The starting design is a helical minibinder of 94 residues, and modelling finds no reliable way for it to sit on its target, a bacterial TfoX N-terminal domain-containing protein. Nothing here is measured: every structure and every change in binding is a prediction.

Target sequence: MPAKHDGFKDFVLDQLSDMSGVRCRAMFGGHGLYRGTAFFGIIHKGRLYFKVTPRTVARYKNHGMAPFRPNAKQTLSSFYEVPVEIIEDAEQVIDWAVASVPR

Starting binder sequence: SREEEPLLAMFLAIFAQIAIQAGGKATEEGYRQARNFIRSYLEEEIKKAEGEDREELKRVLERFERIVEAIRERAIGMNLEELERELERLAREL

Modelled complex:
Amino acid sequence: MPAKHDGFKDFVLDQLSDMSGVRCRAMFGGHGLYRGTAFFGIIHKGRLYFKVTPRTVARYKNHGMAPFRPNAKQTLSSFYEVPVEIIEDAEQVIDWAVASVPR
Amino acid sequence: SREEEPLLAMFLAIFAQIAIQAGGKATEEGYRQARNFIRSYLEEEIKKAEGEDREELKRVLERFERIVEAIRERAIGMNLEELERELERLAREL
């Protein structure tokens, strides 16, 4: 993989291409995802995480997913890993992403 | 609208997430952990950046620090929704 490209990041953005207004910025040793000013996702070391609420977190846990830990001391408990099978289905990953945008 | 606004919003959202502890409310320790995490991260990114990217990050850090300082005592006891709302308000003012 070329040093200038993140193949997973490019794949995720491609899967989200039908979701309007998604932007990406390099952060946290990976990328932050947002729509307008609404920060909803994190791409880090080949994994995707979306913001959850108590009402949306169950489907992440049902897939055995865990909260994002940017380092040994910190856990961002409102961001859960998105399962690979969801990421690989553009319709589903967009559905999960839209549910992660605060409104 | 500034180029730095989406960055600032992202850092404030992360700050709020870390500041909330068990029980769903911000604590003094949570506030300190959140502020230290974001400051440390931005300081490292500033060291790696050059030119306008660096200056943009410096402005983001400066605004972040002003906002979280302004909310410091009032943040304690807020739930996530309250904290996010107040941070957004302060971001518009500062």
């Amino acid at each position: 993989m070329p040093a200038k490209h993140d193949g997973f990041k490019d794949f995720v953005l491609d899967q989200l291409s039908d979701m309007s207004g998604v932007r990406c910025r390099a952060m946290f040793g990976g990328h932050g995802l947002y729509r307008g000013t609404a920060f909803f996702g994190i791409i880090h070391k080949g994994r995707l995480y979306f913001k959850v609420t108590p009402r949306t977190v169950a489907r992440y846990k049902n897939h055995g997913m865990a909260p994002f830990r940017p380092n040994a001391k910190q856990t961002l408990s409102s961001f859960y890993e998105v399962p690979v099978e969801i990421i690989e289905d553009a319709e589903q990953v967009i559905d999960w992403a839209v549910a992660s945008v605060p409104r | 609208s500034r180029e730095e606004e989406p960055l600032l919003a992202m850092f404030l959202a992360i700050f709020a997430q870390i500041a909330i502890q068990a029980g769903g409310k911000a604590t003094e320790e949570g506030y300190r952990q959140a502020r230290n995490f974001i400051r440390s991260y931005l300081e490292e990114e500033i060291k790696k950046a050059e030119g306008e990217d660096r200056e943009e990050l410096k402005r983001v850090l400066e605004r972040f620090e002003r906002i979280v300082e302004a909310i410091r005592e009032r943040a304690i006891g807020m739930n996530l929704e309250e904290l996010e709302r107040e941070l957004e308000r302060l971001a518009r003012e500062l």

All mutations are in the binder. Each trial alters the running best, initially the starting design, and only improvements carry forward.

## Trial 1

Problem: Does the Met10Leu+Glu84Phe variant retain, exceed or fall short of the predicted binding of the running best?

Solution: It falls short. Helix 1 gains a branched side chain and helix 4 trades a charge for a ring, but neither design docks reliably, so contacts cannot explain why.

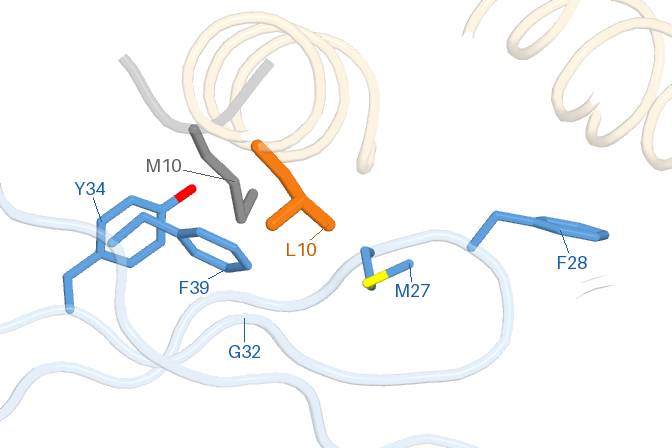
Met10Leu, with the old side chain gray, the new one orange, and target residues including Met27, Phe28 and Phe39 blue. In every panel, a dashed line is a polar contact in that particular model; only those that persist from model to model count as bonds in the text.

## Trial 2

Problem: Might the Ile18Val+Tyr41Ile variant be expected to bind more poorly?

Solution: Yes, poorer binding is expected. Side chains shrink in helices 1 and 2, but with no settled pose the cause is unknown.

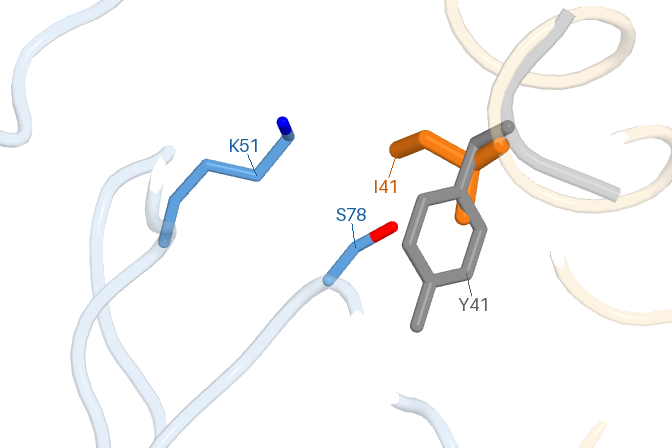
Tyr41Ile with target Lys51 and Ser78, the old binder overlaid on the new pose.

## Trial 3

Problem: What is the net effect on binding of Ala13Val+Ile18His+Phe37Tyr?

Solution: A predicted net loss. Helix 1 gains a branched side chain and a polar ring, and helix 2 a hydroxyl. Placement remains too uncertain to blame any contact.

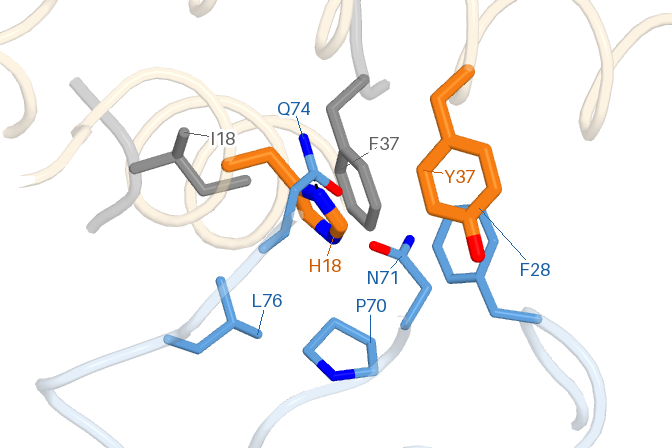
Ile18His+Phe37Tyr with target Phe28, Asn71, Gln74 and Leu76.

## Trial 4

Problem: Would Ile14Lys+Glu84Trp disrupt binding to the target?

Solution: Yes, modelled binding suffers. A hydrophobic position in helix 1 becomes charged and an acidic one in helix 4 aromatic, with no dependable pose to interpret either.

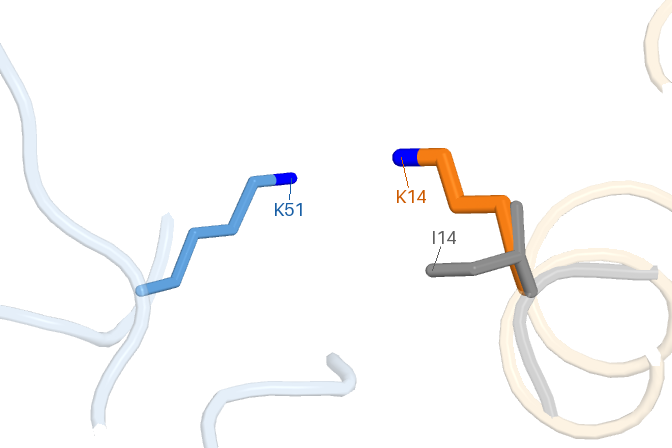
Ile14Lys with target Lys51, the old binder overlaid on the new pose.

## Trial 5

Problem: Will the target be bound less tightly after Phe11Pro+Tyr41Leu?

Solution: No, far tighter binding is predicted, and this becomes the running best. A well-defined pose emerges, with Pro11 in helix 1 against target Met27 and Phe28, and Leu41 in helix 2 against the same Phe28. Removing two bulky rings may make room for this hydrophobic target loop, though neither mutation is tested alone.

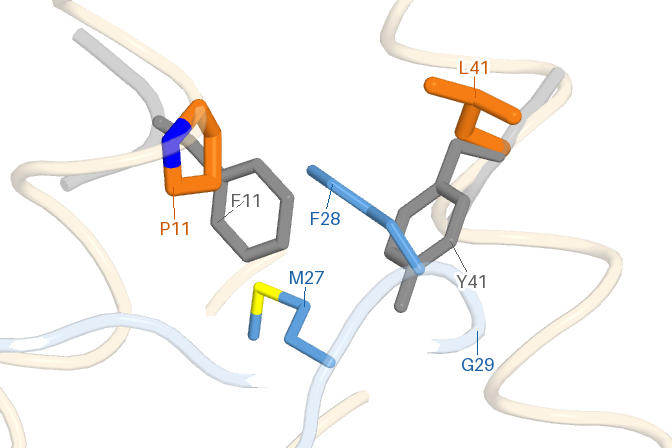
Phe11Pro+Tyr41Leu with target Met27, Phe28 and Gly29.

## Trial 6

Problem: Does the Glu3Phe+Ala13Tyr variant match, exceed or fall short of the running best?

Solution: Its predicted binding falls far short. In helix 1, position 3 has no lasting target contact either way. Tyr13 keeps alanine's contact with target Phe39 and also reaches target Lys51, perhaps crowding a spot suited to a small residue.

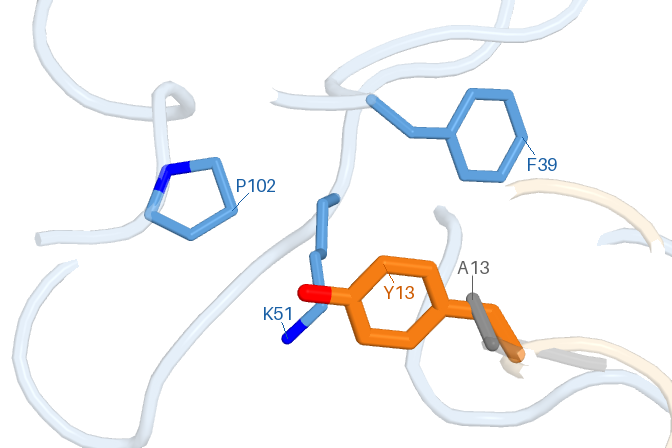
Ala13Tyr with target Phe39, Lys51 and Pro102.

## Trial 7

Problem: Might Met10Tyr+Glu45His+Glu56Arg make for poorer binding?

Solution: Yes, much poorer binding is expected, and the pose shifts. Position 10 leaves target Phe28 and Phe39 for Arg25. In helix 2, His45 still touches target Phe28 but loses glutamate's hydrogen bond to its backbone and the contact with target Met27. Reversing the charge at position 56 in helix 3 removes a salt bridge to target Arg25. Any of these could contribute.

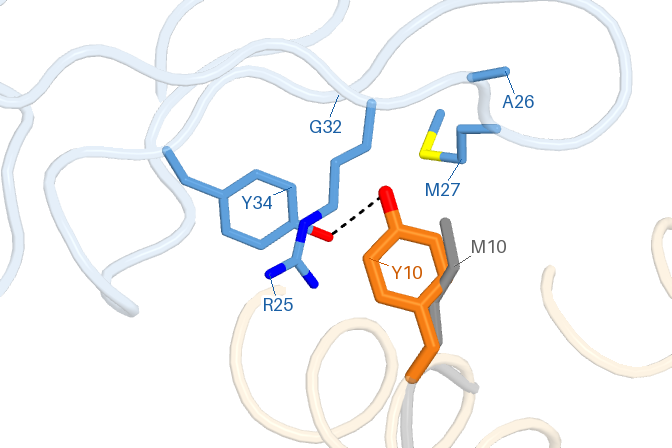
Met10Tyr with target Arg25, Met27 and Tyr34, the old binder overlaid on the new pose.

## Trial 8

Problem: What net effect does Glu5Trp+Leu42Tyr+Glu84Asp have on binding?

Solution: A computed net loss. Trp5 rests on target Thr37 and hydrogen-bonds to its backbone, where glutamate only grazes it, and position 42 stays against target Phe28. However, the shorter Asp84 loses the salt bridge to target Lys51. Binder Met10 and Ile14 also leave Phe28, and binder Gln21 releases the backbone of target Thr75. These losses seem to outweigh the gain.

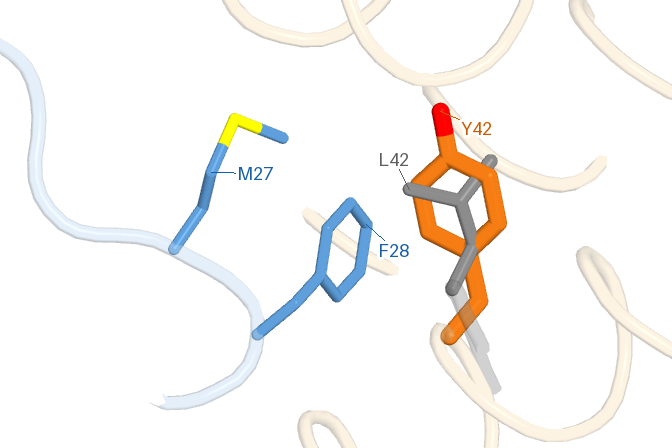
Leu42Tyr with target Met27 and Phe28.

## Trial 9

Problem: Would Pro6Met disrupt binding?

Solution: No, it greatly enhances predicted binding and is kept. Pro6, early in helix 1, meets only target Tyr34, through packing and a backbone hydrogen bond. Met6 lies against target Arg23, Arg25, Tyr34 and Thr37. The gain belongs to this mutation alone, probably because a long, flexible side chain covers more of the target's strands.

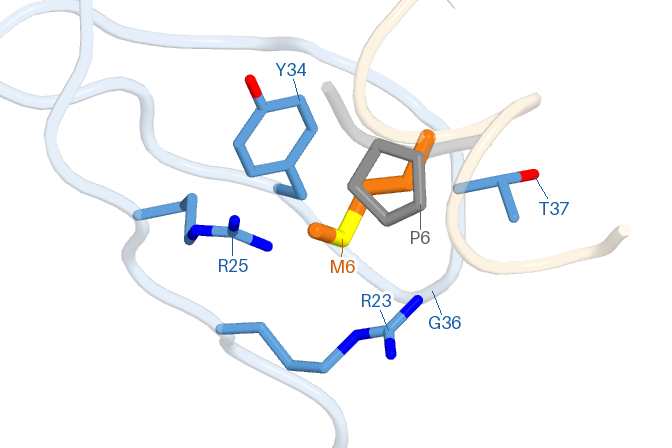
Pro6Met with target Arg23, Arg25, Tyr34 and Thr37.

## Trial 10

Problem: Will the target be held less tightly after Ile14Thr+Gln21Gly?

Solution: Yes, far less tightly in the model, and in a different pose. Ile14 spans target Phe28 and Leu76, whereas the smaller, polar Thr14 meets target Phe39. In the loop after helix 1, Gly21 loses glutamine's hydrogen bond to the target Thr75 backbone and only brushes target Ser78. Both losses may unseat the helix.

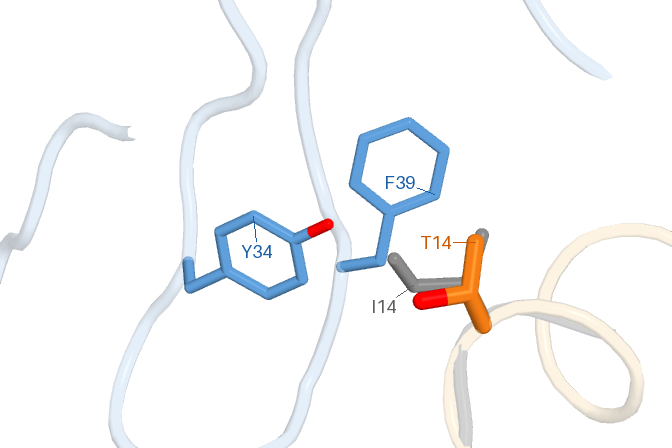
Ile14Thr with target Tyr34 and Phe39, the old binder overlaid on the new pose.

## Trial 11

Problem: Does the Leu7Ala+Gln17Asn+Phe37Tyr variant retain, exceed or fall short of the binding of the running best?

Solution: It is predicted to exceed it, and all three mutations carry forward. Ala7 preserves leucine's contacts with target Arg25 and Met27. Asn17 keeps glutamine's hydrogen bonds to target Ser78 and adds one to the neighbouring Ser77 backbone. Tyr37 hydrogen-bonds to target Asn71 and leans on target Gln74, both scarcely reached by phenylalanine. Binder Glu3 and Met6 also gain backbone hydrogen bonds to target Arg25 and Tyr34, respectively. Better polar pairing plausibly helps, but the credit cannot be divided.

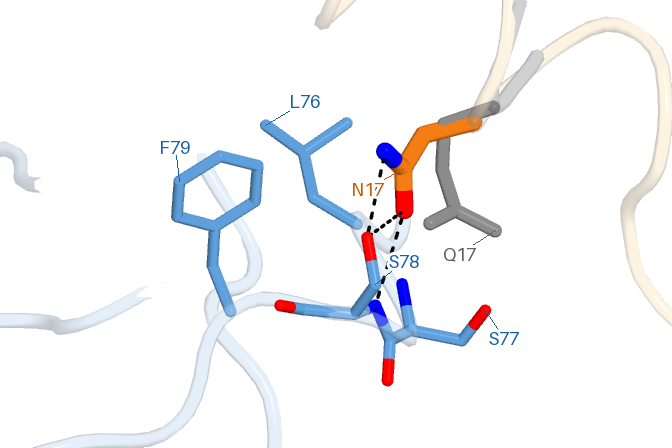
Gln17Asn with target Leu76, Ser77, Ser78 and Phe79.

## Trial 12

Problem: Might the Met6Pro+Glu56Ala variant bind more poorly?

Solution: Yes, far poorer binding is expected. Proline keeps the backbone hydrogen bond to target Tyr34 but gives up methionine's packing against target Arg23 and Tyr34, consistent with trial 9. Ala56 cannot form the salt bridge to target Arg25, which may add to the cost.

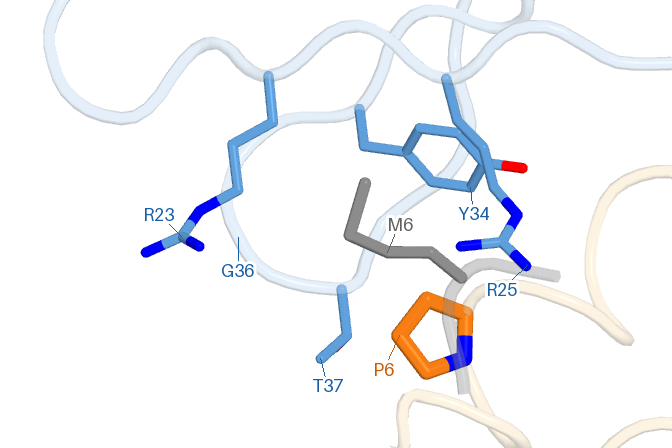
Met6Pro with target Arg23, Arg25, Tyr34 and Thr37.

## Trial 13

Problem: What is the net effect of introducing Pro11Leu+Glu45Ile into the running best?

Solution: A large net loss in predicted binding. Both positions still touch target Phe28 but lose target Met27, and isoleucine's side chain cannot replace glutamate's hydrogen bond to the Phe28 backbone. This loop appears to need shape and a polar partner as well as hydrophobic surface.

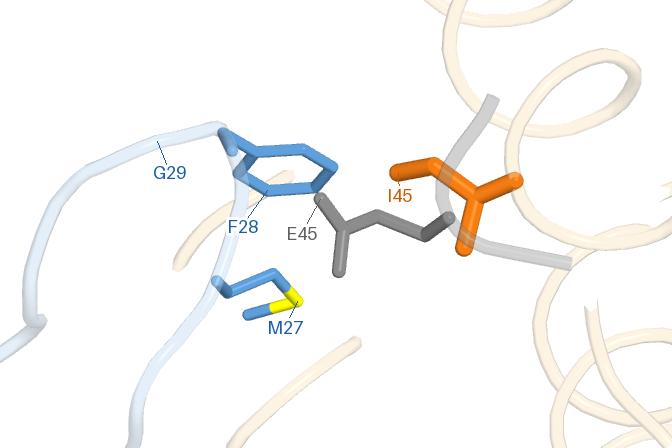
Glu45Ile with target Met27, Phe28 and Gly29.

## Trial 14

Problem: Would Leu41Val+Glu45Leu disrupt binding?

Solution: Yes, modelled binding is severely disrupted. The smaller Val41 still meets target Phe28, but Leu45 only skims target Met27 and Phe28 and lacks the hydrogen bond to the Phe28 backbone. Every replacement of Glu45 so far loses that bond, suggesting it matters, although each comes with other mutations.

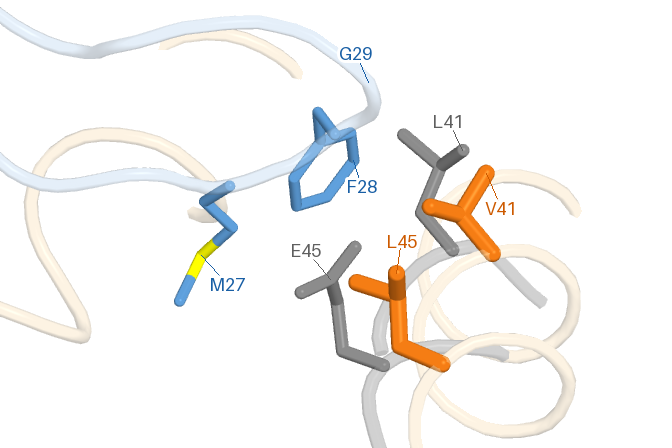
Leu41Val+Glu45Leu with target Met27, Phe28 and Gly29.

## Trial 15

Problem: Will the target be bound less tightly after Ala7Asp+Tyr37Phe?

Solution: Yes, looser binding is predicted. Asp7 gains a salt bridge to target Arg25, but binder Glu3 loses its own salt bridge and backbone hydrogen bond there, so the acids may compete. Meanwhile, Phe37 gives up tyrosine's hydrogen bond to target Asn71 and its contact with target Gln74.

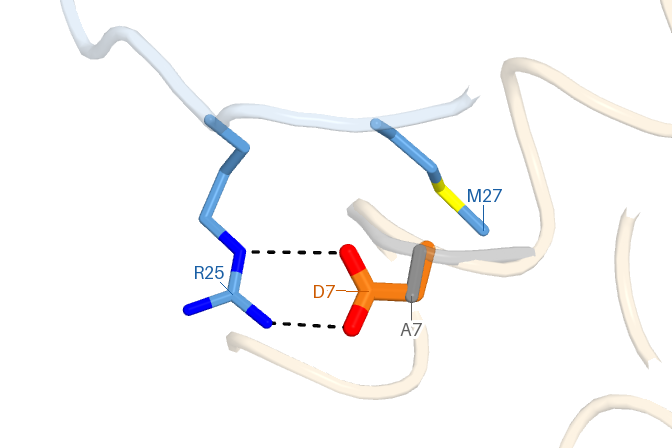
Ala7Asp with target Arg25 and Met27.

## Trial 16

Problem: Does the Ile14Leu+Asn17Arg+Leu41Arg variant match, exceed or fall short of the running best?

Solution: Its computed binding falls short. Leu14 keeps target Phe28 but loses target Leu76. Arg17 forfeits the hydrogen bonds to target Ser77 and Ser78 and approaches target Lys51, where like charges probably repel. Arg41 still touches Phe28 but brings charge to a hydrophobic patch.

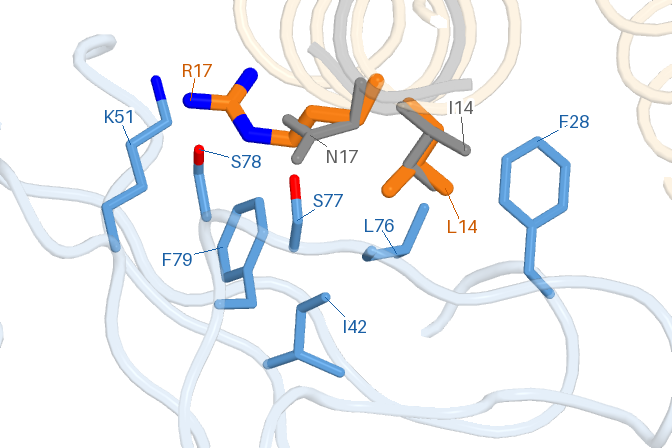
Ile14Leu+Asn17Arg with target Phe28, Lys51, Leu76 and Ser78.

## Trial 17

Problem: Might the Ala9Asn+Asn17Asp variant be expected to bind more poorly?

Solution: No; it is predicted to bind better and becomes the running best. Ala9 hardly reaches the target, whereas Asn9 hydrogen-bonds to the backbone of target Thr37. Asp17 preserves the hydrogen bonds to target Ser77 and Ser78, though it loses contact with target Phe79, and binder Tyr37 loses its bond to target Asn71. The new hydrogen bond, the added negative charge or both may explain the gain.

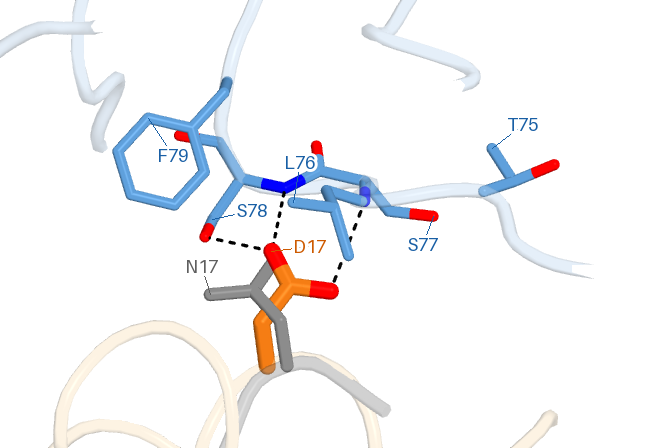
Asn17Asp with target Leu76, Ser77, Ser78 and Phe79.

## Trial 18

Problem: What is the net effect on binding of Arg2Ala+Leu42Lys?

Solution: A predicted net loss. Ala2 removes a positive charge near target Arg23, but also most of the packing against target Arg23 and Thr37. Lys42 still meets target Phe28, whose ring may be better served by leucine. Binder Glu3 also loses its backbone hydrogen bond to target Arg25.

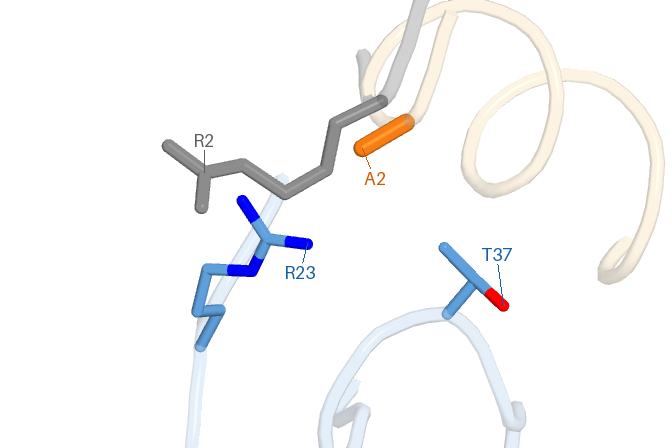
Arg2Ala with target Arg23 and Thr37.

## What the target wants

The best design overall comes from trial 17. It differs from the start by Pro6Met+Leu7Ala+Ala9Asn+Phe11Pro+Gln17Asp+Phe37Tyr+Tyr41Leu, with far better predicted binding and a confidently modelled interface.

Final binder sequence: SREEEMALNMPLAIFADIAIQAGGKATEEGYRQARNYIRSLLEEEIKKAEGEDREELKRVLERFERIVEAIRERAIGMNLEELERELERLAREL

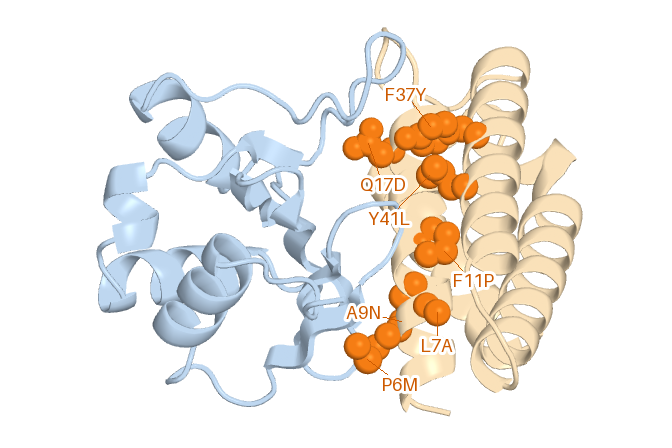
The whole final complex, with the target pale blue, the binder pale orange and side chains that differ from the start as orange spheres.

The predictions favor a binder that lays helix 1 across the target and, with helix 2, surrounds target Phe28. Nonaromatic hydrophobic side chains do this job: binder Met10, Pro11, Ile14, Leu41 and Leu42. Beside them, binder Glu45 supplies a hydrogen bond to the Phe28 backbone.

Along helix 1, the clearest preference is methionine over proline at position 6, against target Arg23, Tyr34 and Thr37. The others are inferred from combined mutations: small residues at 7 and 13, asparagine at 9 for the target Thr37 backbone, and a short hydrogen-bond acceptor at 17 for target Ser77 and Ser78. The favored design also rests its Tyr37 on target Gln74, and pairs its Glu3 and Glu56 with target Arg25 and its Glu84 with target Lys51.

With the same caution, the predictions argue against replacing binder Glu45, putting bulky rings at 10, 11 or 13, making 14 polar, or adding positive charge at 17, 41 or 42. They also disfavor gaining a new contact at the expense of several established ones.